A nanobody against YtxJ, one mutant at a time

The target was YtxJ, a redox-active protein of the bacillithiol system from Bacteroidota, possibly a single domain of it. Its site was a helical surface rich in acidic side chains. The structures were predictions, and every verdict on binding came from evaluating their interfaces, with nothing measured.

Target sequence: MLHTEQPTSLNWHDLVSLDQLDELVARSHTRPVAIFKHSTRCGISAMAKFQLEHHWDLHPEEVDMYYLDLLTYRPVSNEIAERFGVWHQSPQLIVLRQGEVAYHTSHSAISVRNLRKALAA

Starting nanobody: QVQLVESGGGLVQAGGSLRLSCAASGFTVSSGLMHWYRQAPGKEREWVAAITRYGGRTHYADSVKGRFTISRDNAKNTVYLQMNSLKPEDTAVYYCNVELTGSKRPAQTYWGQGTQVTVSA

Structure prediction before any mutation:
Amino acid sequence: MLHTEQPTSLNWHDLVSLDQLDELVARSHTRPVAIFKHSTRCGISAMAKFQLEHHWDLHPEEVDMYYLDLLTYRPVSNEIAERFGVWHQSPQLIVLRQGEVAYHTSHSAISVRNLRKALAA
Amino acid sequence: QVQLVESGGGLVQAGGSLRLSCAASGFTVSSGLMHWYRQAPGKEREWVAAITRYGGRTHYADSVKGRFTISRDNAKNTVYLQMNSLKPEDTAVYYCNVELTGSKRPAQTYWGQGTQVTVSA
Repeated sequence: MLHTEQPTSLNWHDLVSLDQLDELVARSHTRPVAIFKHSTRCGISAMAKFQLEHHWDLHPEEVDMYYLDLLTYRPVSNEIAERFGVWHQSPQLIVLRQGEVAYHTSHSAISVRNLRKALAA
Repeated sequence: QVQLVESGGGLVQAGGSLRLSCAASGFTVSSGLMHWYRQAPGKEREWVAAITRYGGRTHYADSVKGRFTISRDNAKNTVYLQMNSLKPEDTAVYYCNVELTGSKRPAQTYWGQGTQVTVSA
């Protein structure tokens, strides 16, 4: 009964440096990693973050969630687009698996439901 | 031109140790995300370990954690895999791999030719 009906909450890891980007790519070989690009000046970003947090029902072991303040850490945001060949969007959710992009989406398509579907694929 | 050459493989008894080397040319090992992979006969290639560019942080597959250590010697432009407490299931061809972010998008991946490790019971 230890795992039945346990509440979960979204635990954000901050993504603030290029070194952390390498680390999360390496970690994606043991479990999925998601990068959430967020703009603190954008209402769409605020709504996407709220939707993820409010509806969150994934266990920590299903995915490691990284929060990127894309305005403060532009070099990291730019590197993500260049490194993975994914056009920049604000907000954006990118899922990495085994060092590669497994899924990405933006704006109103960012949701726990869509993330769960991508993780199940 | 980027080249990776693995060496140090061989036959060893269970419980023994080996150190694999990956000599790099055409790039500096600290400028790439370096990995070790392995492939046993009849199985798919399996990720083993990684060492990150900027912080030199190390990551391991669960099956080797605590027994294998990846390291880097920048002066020799070489990455190592120290393998201790070897088991017959570690028998495989071991490959060195680098992910480089150059002028191209997305990042380019390069592989070595592999070195055979055989662990007898």

Numbering is sequential along each chain rather than by an antibody scheme. The target's site comprised Leu18, Asp19, Asp22, Glu23, Ala26, Arg27, His29 and Thr30 on one stretch, and Glu79, Glu82 and Arg83 on another. At the start, the nanobody's CDR2 faced the first stretch and its CDR3 the second. Every change was made in the nanobody, and each mutant was compared with the baseline, the best design up to that point.

Mutant 1 examined tyrosine 54 to serine, glutamate 99 to tyrosine and glycine 102 to serine. Predicted binding was greatly diminished. In CDR2, Tyr54 had rested against the target's Leu18 and Asp19. In CDR3, Glu99 had formed a salt bridge with the target's Arg83, while Gly102 had no stable contact. The mutant could not be placed reliably, and no single change could be blamed.

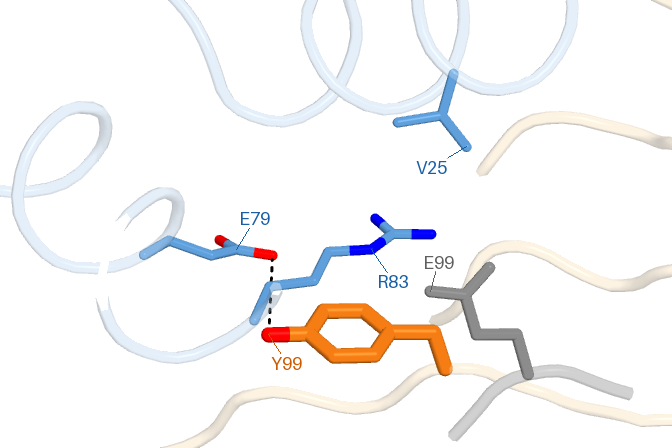
Glutamate 99 to tyrosine, with the old side chain in gray, the new one in orange, and the target's Val25, Glu79 and Arg83 in blue. The close-ups each come from a single predicted structure, whose polar contacts are dashed; the discussion ignores those that don't recur across predictions.

After tyrosine 54 to proline, arginine 105 to asparagine and proline 106 to serine in mutant 2, predicted affinity was lower. Besides losing the Tyr54 ring, it gave up the CDR3 side chains that had paired with the target's Glu82 and touched its Phe84. No dependable binding mode emerged.

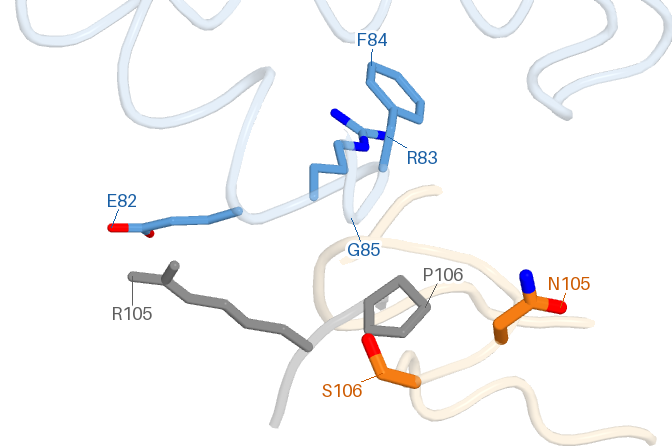
Arginine 105 to asparagine and proline 106 to serine, overlaid on the earlier pose near the target's Glu82, Arg83 and Phe84.

In mutant 3, alanine 50 to serine, arginine 53 to asparagine and arginine 105 to histidine seemed unfavorable to modelled binding. Ala50 in CDR2 had only grazed the target's Ala26, but Arg53 and Arg105 had formed salt bridges with its Asp22 and Glu82. Removing positive charges facing an acidic surface plausibly explained the loss, though the new pose was uncertain.

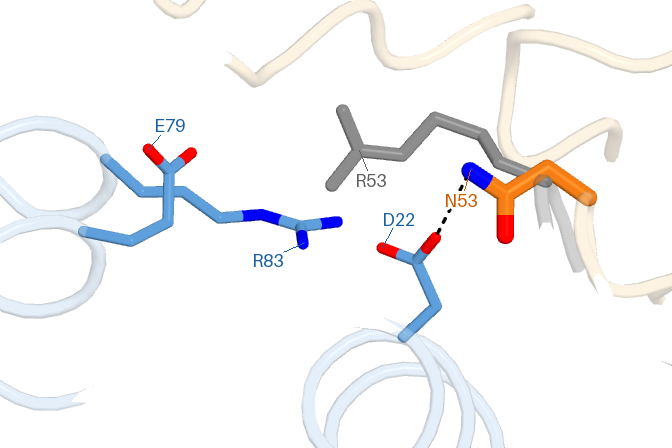
Arginine 53 to asparagine, with the target's Asp22, Glu79 and Arg83.

Mutant 4 tested tyrosine 54 to serine alone. Predicted binding was diminished, and the complex no longer settled into a trustworthy pose. Serine is probably too small to cover the target's Leu18 and Asp19 as the ring had, a loss that may also have contributed in mutants 1 and 2.

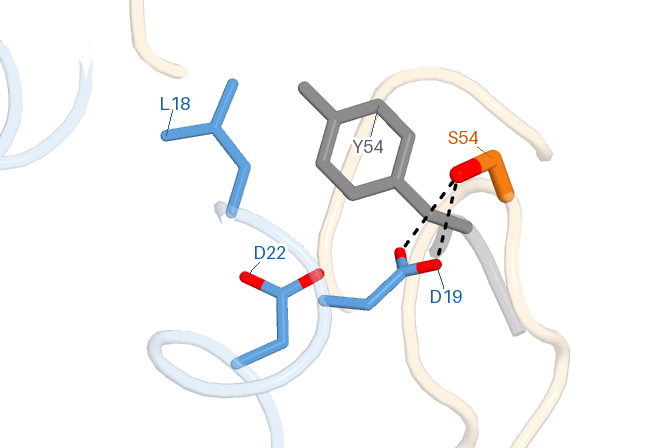
Tyrosine 54 to serine, with the target's Leu18, Asp19 and Asp22.

After glycine 55 to glutamate in mutant 5, computed affinity was about the same. This CDR2 position, previously without a lasting contact, now lay against the target's Asp19, and the nanobody's Thr52 gained a hydrogen bond to that residue. However, the new charge sat near both Asp19 and Glu23, and packing on the target's Thr30 and Glu82 was lost. Gains and costs may have cancelled, and the starting design remained the baseline.

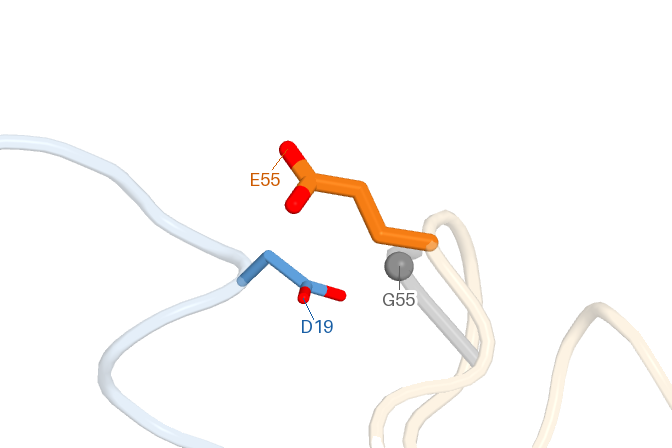
Glycine 55 to glutamate, with the target's Asp19.

In mutant 6, leucine 33 to alanine, glycine 55 to glutamate and glycine 102 to serine seemed highly favorable to predicted binding. Position 33 in CDR1 moved from the target's Val25 to its Asp22. Glu55 made a backbone hydrogen bond to the target's Asp19, and Ser102 brushed its Glu82. The framework residues Tyr37 and Trp47 gained packing on the target's His29 and Ala26, respectively. A smaller residue 33 may have let the nanobody seat more closely. Glu55 alone had done little, but the gain could not be assigned to any one change. All three entered the new baseline.

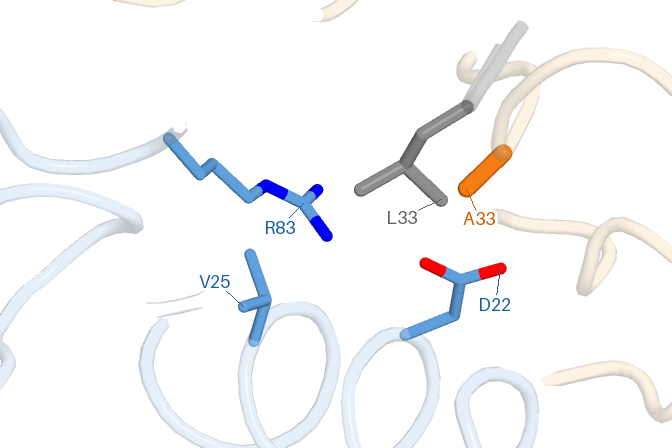
Leucine 33 to alanine, with the target's Asp22, Val25 and Arg83.

Mutant 7 examined threonine 52 to asparagine, glutamate 99 to arginine and serine 102 to glutamate. Modelled binding was diminished. Asn52 still hydrogen-bonded to the target's Asp19 but lost its Glu23, and the neighboring Tyr54 lost its packing on the target's Leu18. Arg99 found a salt bridge with the target's Glu100, yet faced its Arg83 with a like charge. Glu102 made no lasting contact. Repulsion and a loosened CDR2 could both have contributed.

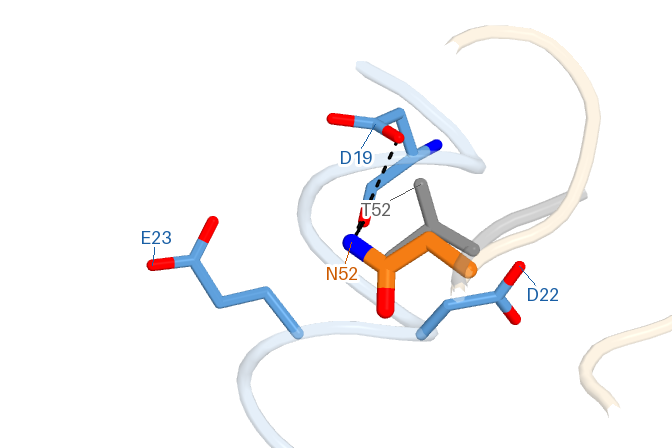
Threonine 52 to asparagine, with the target's Asp19, Asp22 and Glu23.

After glutamate 55 to proline, histidine 59 to glutamine and serine 103 to arginine in mutant 8, predicted affinity was much lower, with no credible pose. Proline lacks an amide hydrogen and may have disrupted the backbone bond to the target's Asp19. His59 in CDR2 had lain against the target's Glu23 and Ala26, whereas Ser103 in CDR3 had only skimmed its Glu82.

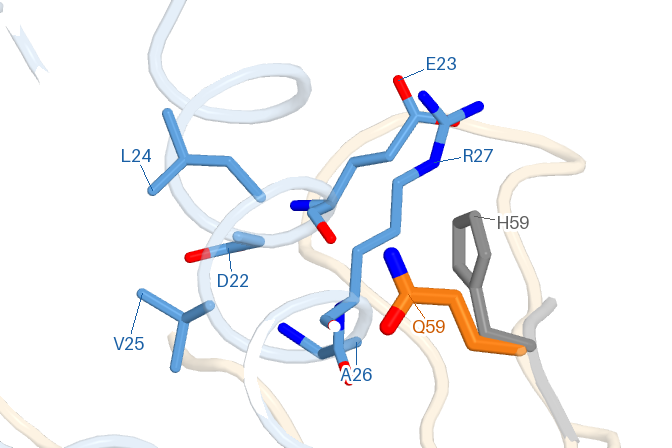
Histidine 59 to glutamine, overlaid on the earlier pose near the target's Glu23, Ala26 and Arg27.

In mutant 9, arginine 53 to lysine, glycine 56 to arginine and glutamate 99 to arginine seemed strongly unfavorable to computed binding. Arg53 had bridged the target's Asp22 and Glu79, which lysine's single amino group might not manage. Arg56 added bulk to CDR2 beside the target's Asp19, and Arg99 removed the acidic partner of its Arg83. The pose was unresolved, but extra positive charge evidently did not suffice.

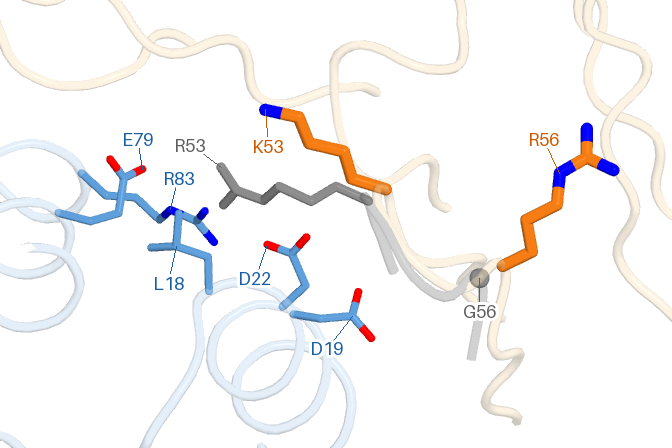
Arginine 53 to lysine and glycine 56 to arginine, with the target's Asp19, Asp22 and Glu79.

Mutant 10 examined arginine 57 to proline, histidine 59 to asparagine and serine 102 to asparagine. Predicted binding was sharply diminished, and the placement became unreliable. Arg57 in CDR2 had formed a salt bridge with the target's Glu23, which His59 also touched. Losing both probably mattered more than altering Ser102's faint contact.

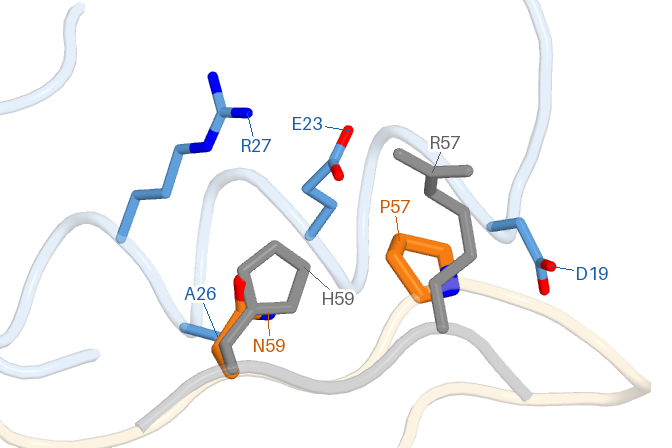
Arginine 57 to proline and histidine 59 to asparagine, overlaid on the earlier pose near the target's Asp19, Glu23 and Ala26.

After glutamate 55 to valine in mutant 11, expected affinity was lower. Valine still touched the target's Asp19 and removed the like-charge pairing, and the nanobody's Arg57 gained a salt bridge there. However, positions 54 and 55 both lost their backbone hydrogen bonds to Asp19, and Tyr54 left the target's Leu18. The branched side chain may have distorted the loop, whose shape seemed to matter more than charge here.

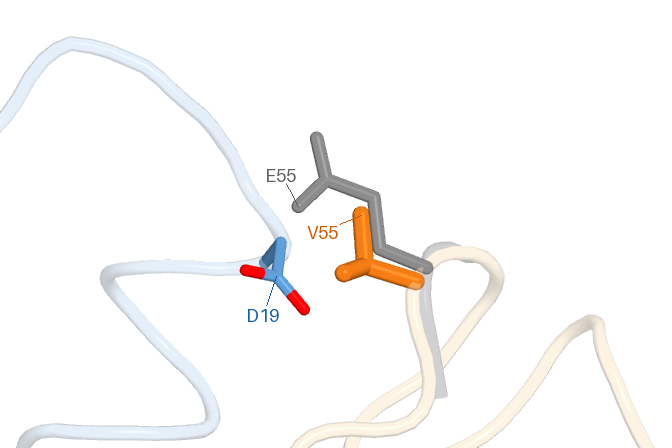
Glutamate 55 to valine, with the target's Asp19.

In mutant 12, threonine 101 to aspartate seemed strongly unfavorable to predicted binding. Thr101 in CDR3 had hydrogen-bonded to the target's Glu79 and packed against both Glu79 and Glu82. Aspartate kept only the packing on Glu79 and put a negative charge beside it, likely turning attraction into repulsion.

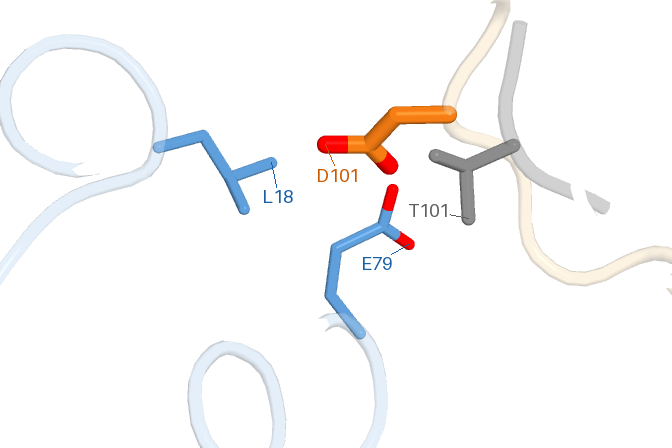
Threonine 101 to aspartate, with the old binder overlaid on the new pose near the target's Leu18 and Glu79.

Mutant 13 tested threonine 52 to methionine. Modelled binding was greatly diminished, and no convincing pose remained. Thr52 had nestled against the target's Asp22 and Glu23 while hydrogen-bonding to its Asp19. Methionine lacks the hydroxyl and was probably too long for this polar niche.

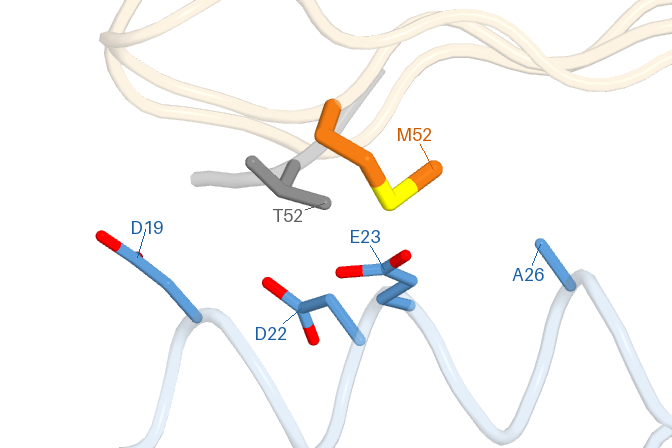
Threonine 52 to methionine, with the target's Asp19, Asp22 and Glu23.

After proline 106 to threonine in mutant 14, predicted affinity was essentially the same. Pro106 had no persistent contact in this baseline. Threonine just reached the target's Glu82, while the nanobody's Thr101 lost its packing on the target's Glu79. The position seemed peripheral, and the change was not kept.

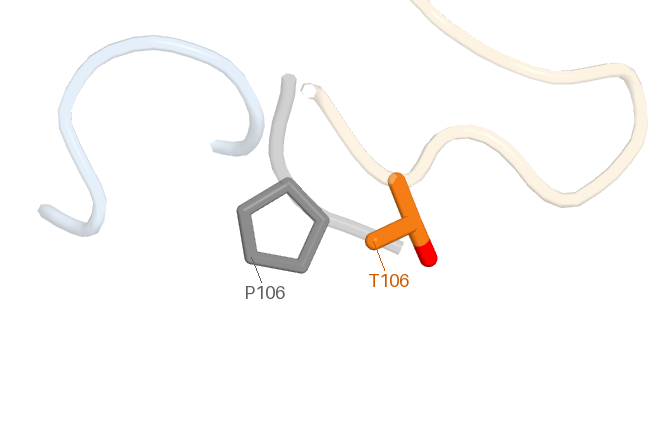
Proline 106 to threonine, with the old binder overlaid on the new pose and no target residue near enough to draw.

In mutant 15, glutamate 99 to tyrosine seemed favorable to predicted binding. The salt bridge with the target's Arg83 gave way to packing on Glu79 and Arg83, plus a hydrogen bond to the Arg83 backbone. The nanobody's Ser102 and Ala107 gained a hydrogen bond and packing, respectively, at the target's Glu82, and its Arg53 no longer sat close to the positive charge of Arg83. The broader contact apparently outweighed the ion pair. Mutant 1 had carried this change too, but on a different baseline and with the damaging Ser54. Tyr99 joined the baseline.

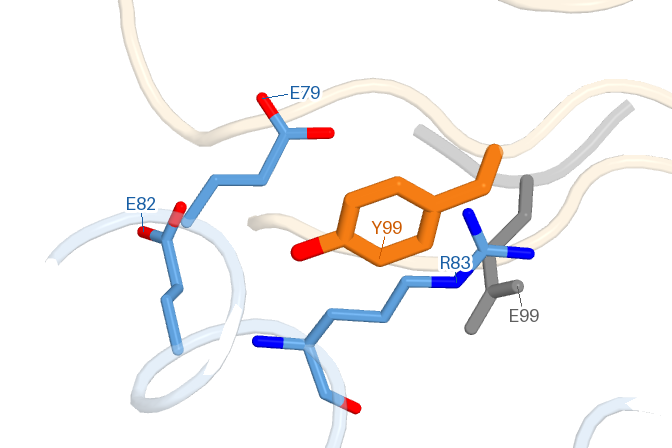
Glutamate 99 to tyrosine, with the target's Glu79, Glu82 and Arg83.

Mutant 16 examined arginine 53 to isoleucine, histidine 59 to tyrosine and tyrosine 99 to arginine. Computed binding was greatly diminished, with no reliable pose. Isoleucine could not form salt bridges with the target's Asp22 and Glu79, Tyr59 added bulk near its Glu23 and Ala26, and Arg99 replaced the ring beside its Arg83 with a like charge. Any of these could have contributed.

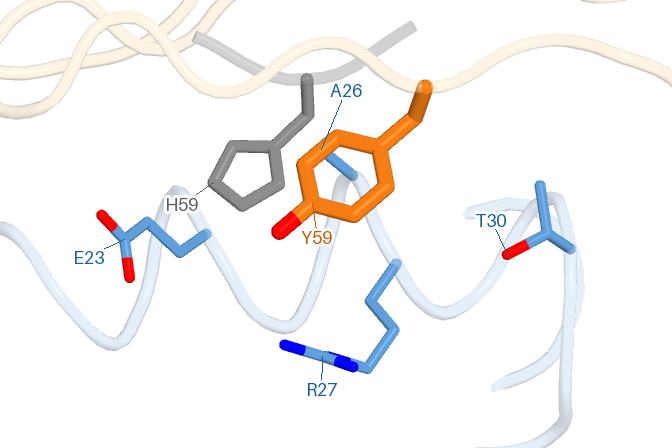
Histidine 59 to tyrosine, with the target's Glu23, Ala26, Arg27 and Thr30.

The best design was mutant 15, carrying leucine 33 to alanine, glycine 55 to glutamate, glutamate 99 to tyrosine and glycine 102 to serine. Its interface was modelled with confidence, and it was predicted to bind far better than the start.

Final nanobody: QVQLVESGGGLVQAGGSLRLSCAASGFTVSSGAMHWYRQAPGKEREWVAAITRYEGRTHYADSVKGRFTISRDNAKNTVYLQMNSLKPEDTAVYYCNVYLTSSKRPAQTYWGQGTQVTVSA

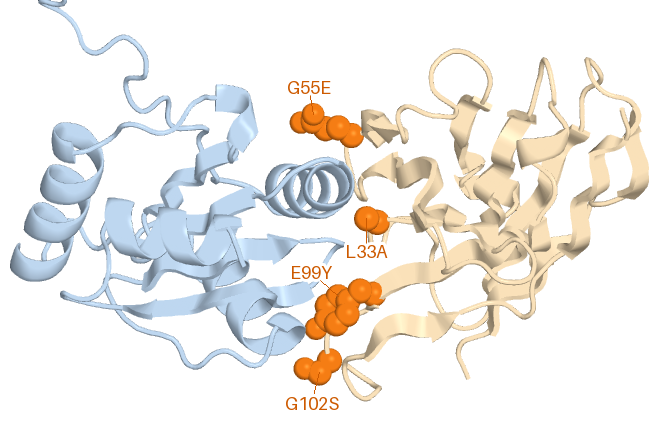
The whole final complex, with the target in pale blue, the nanobody in pale orange and the side chains that differ from the start as orange spheres.

The predictions favored a CDR2 fitted closely around the target's Asp19, with a small hydrogen-bonding residue at 52, a ring at 54 covering the target's Leu18, and a residue at 55 that preserved the backbone hydrogen bonds. In CDR3 they favored tyrosine at 99 against the target's Glu79 and Arg83, and a neutral polar residue at 101. With less certainty, since these were only changed in groups, they favored Ala33, Ser102, His59, and arginines at 53 and 57 facing the target's Asp22, Glu79 and Glu23. Framework Tyr37 and Trp47 completed the interface at the target's His29 and Ala26. The predictions argued against methionine at 52, serine at 54, valine at 55 and negative charge at 101, and more tentatively against prolines in CDR2 and arginine at 99.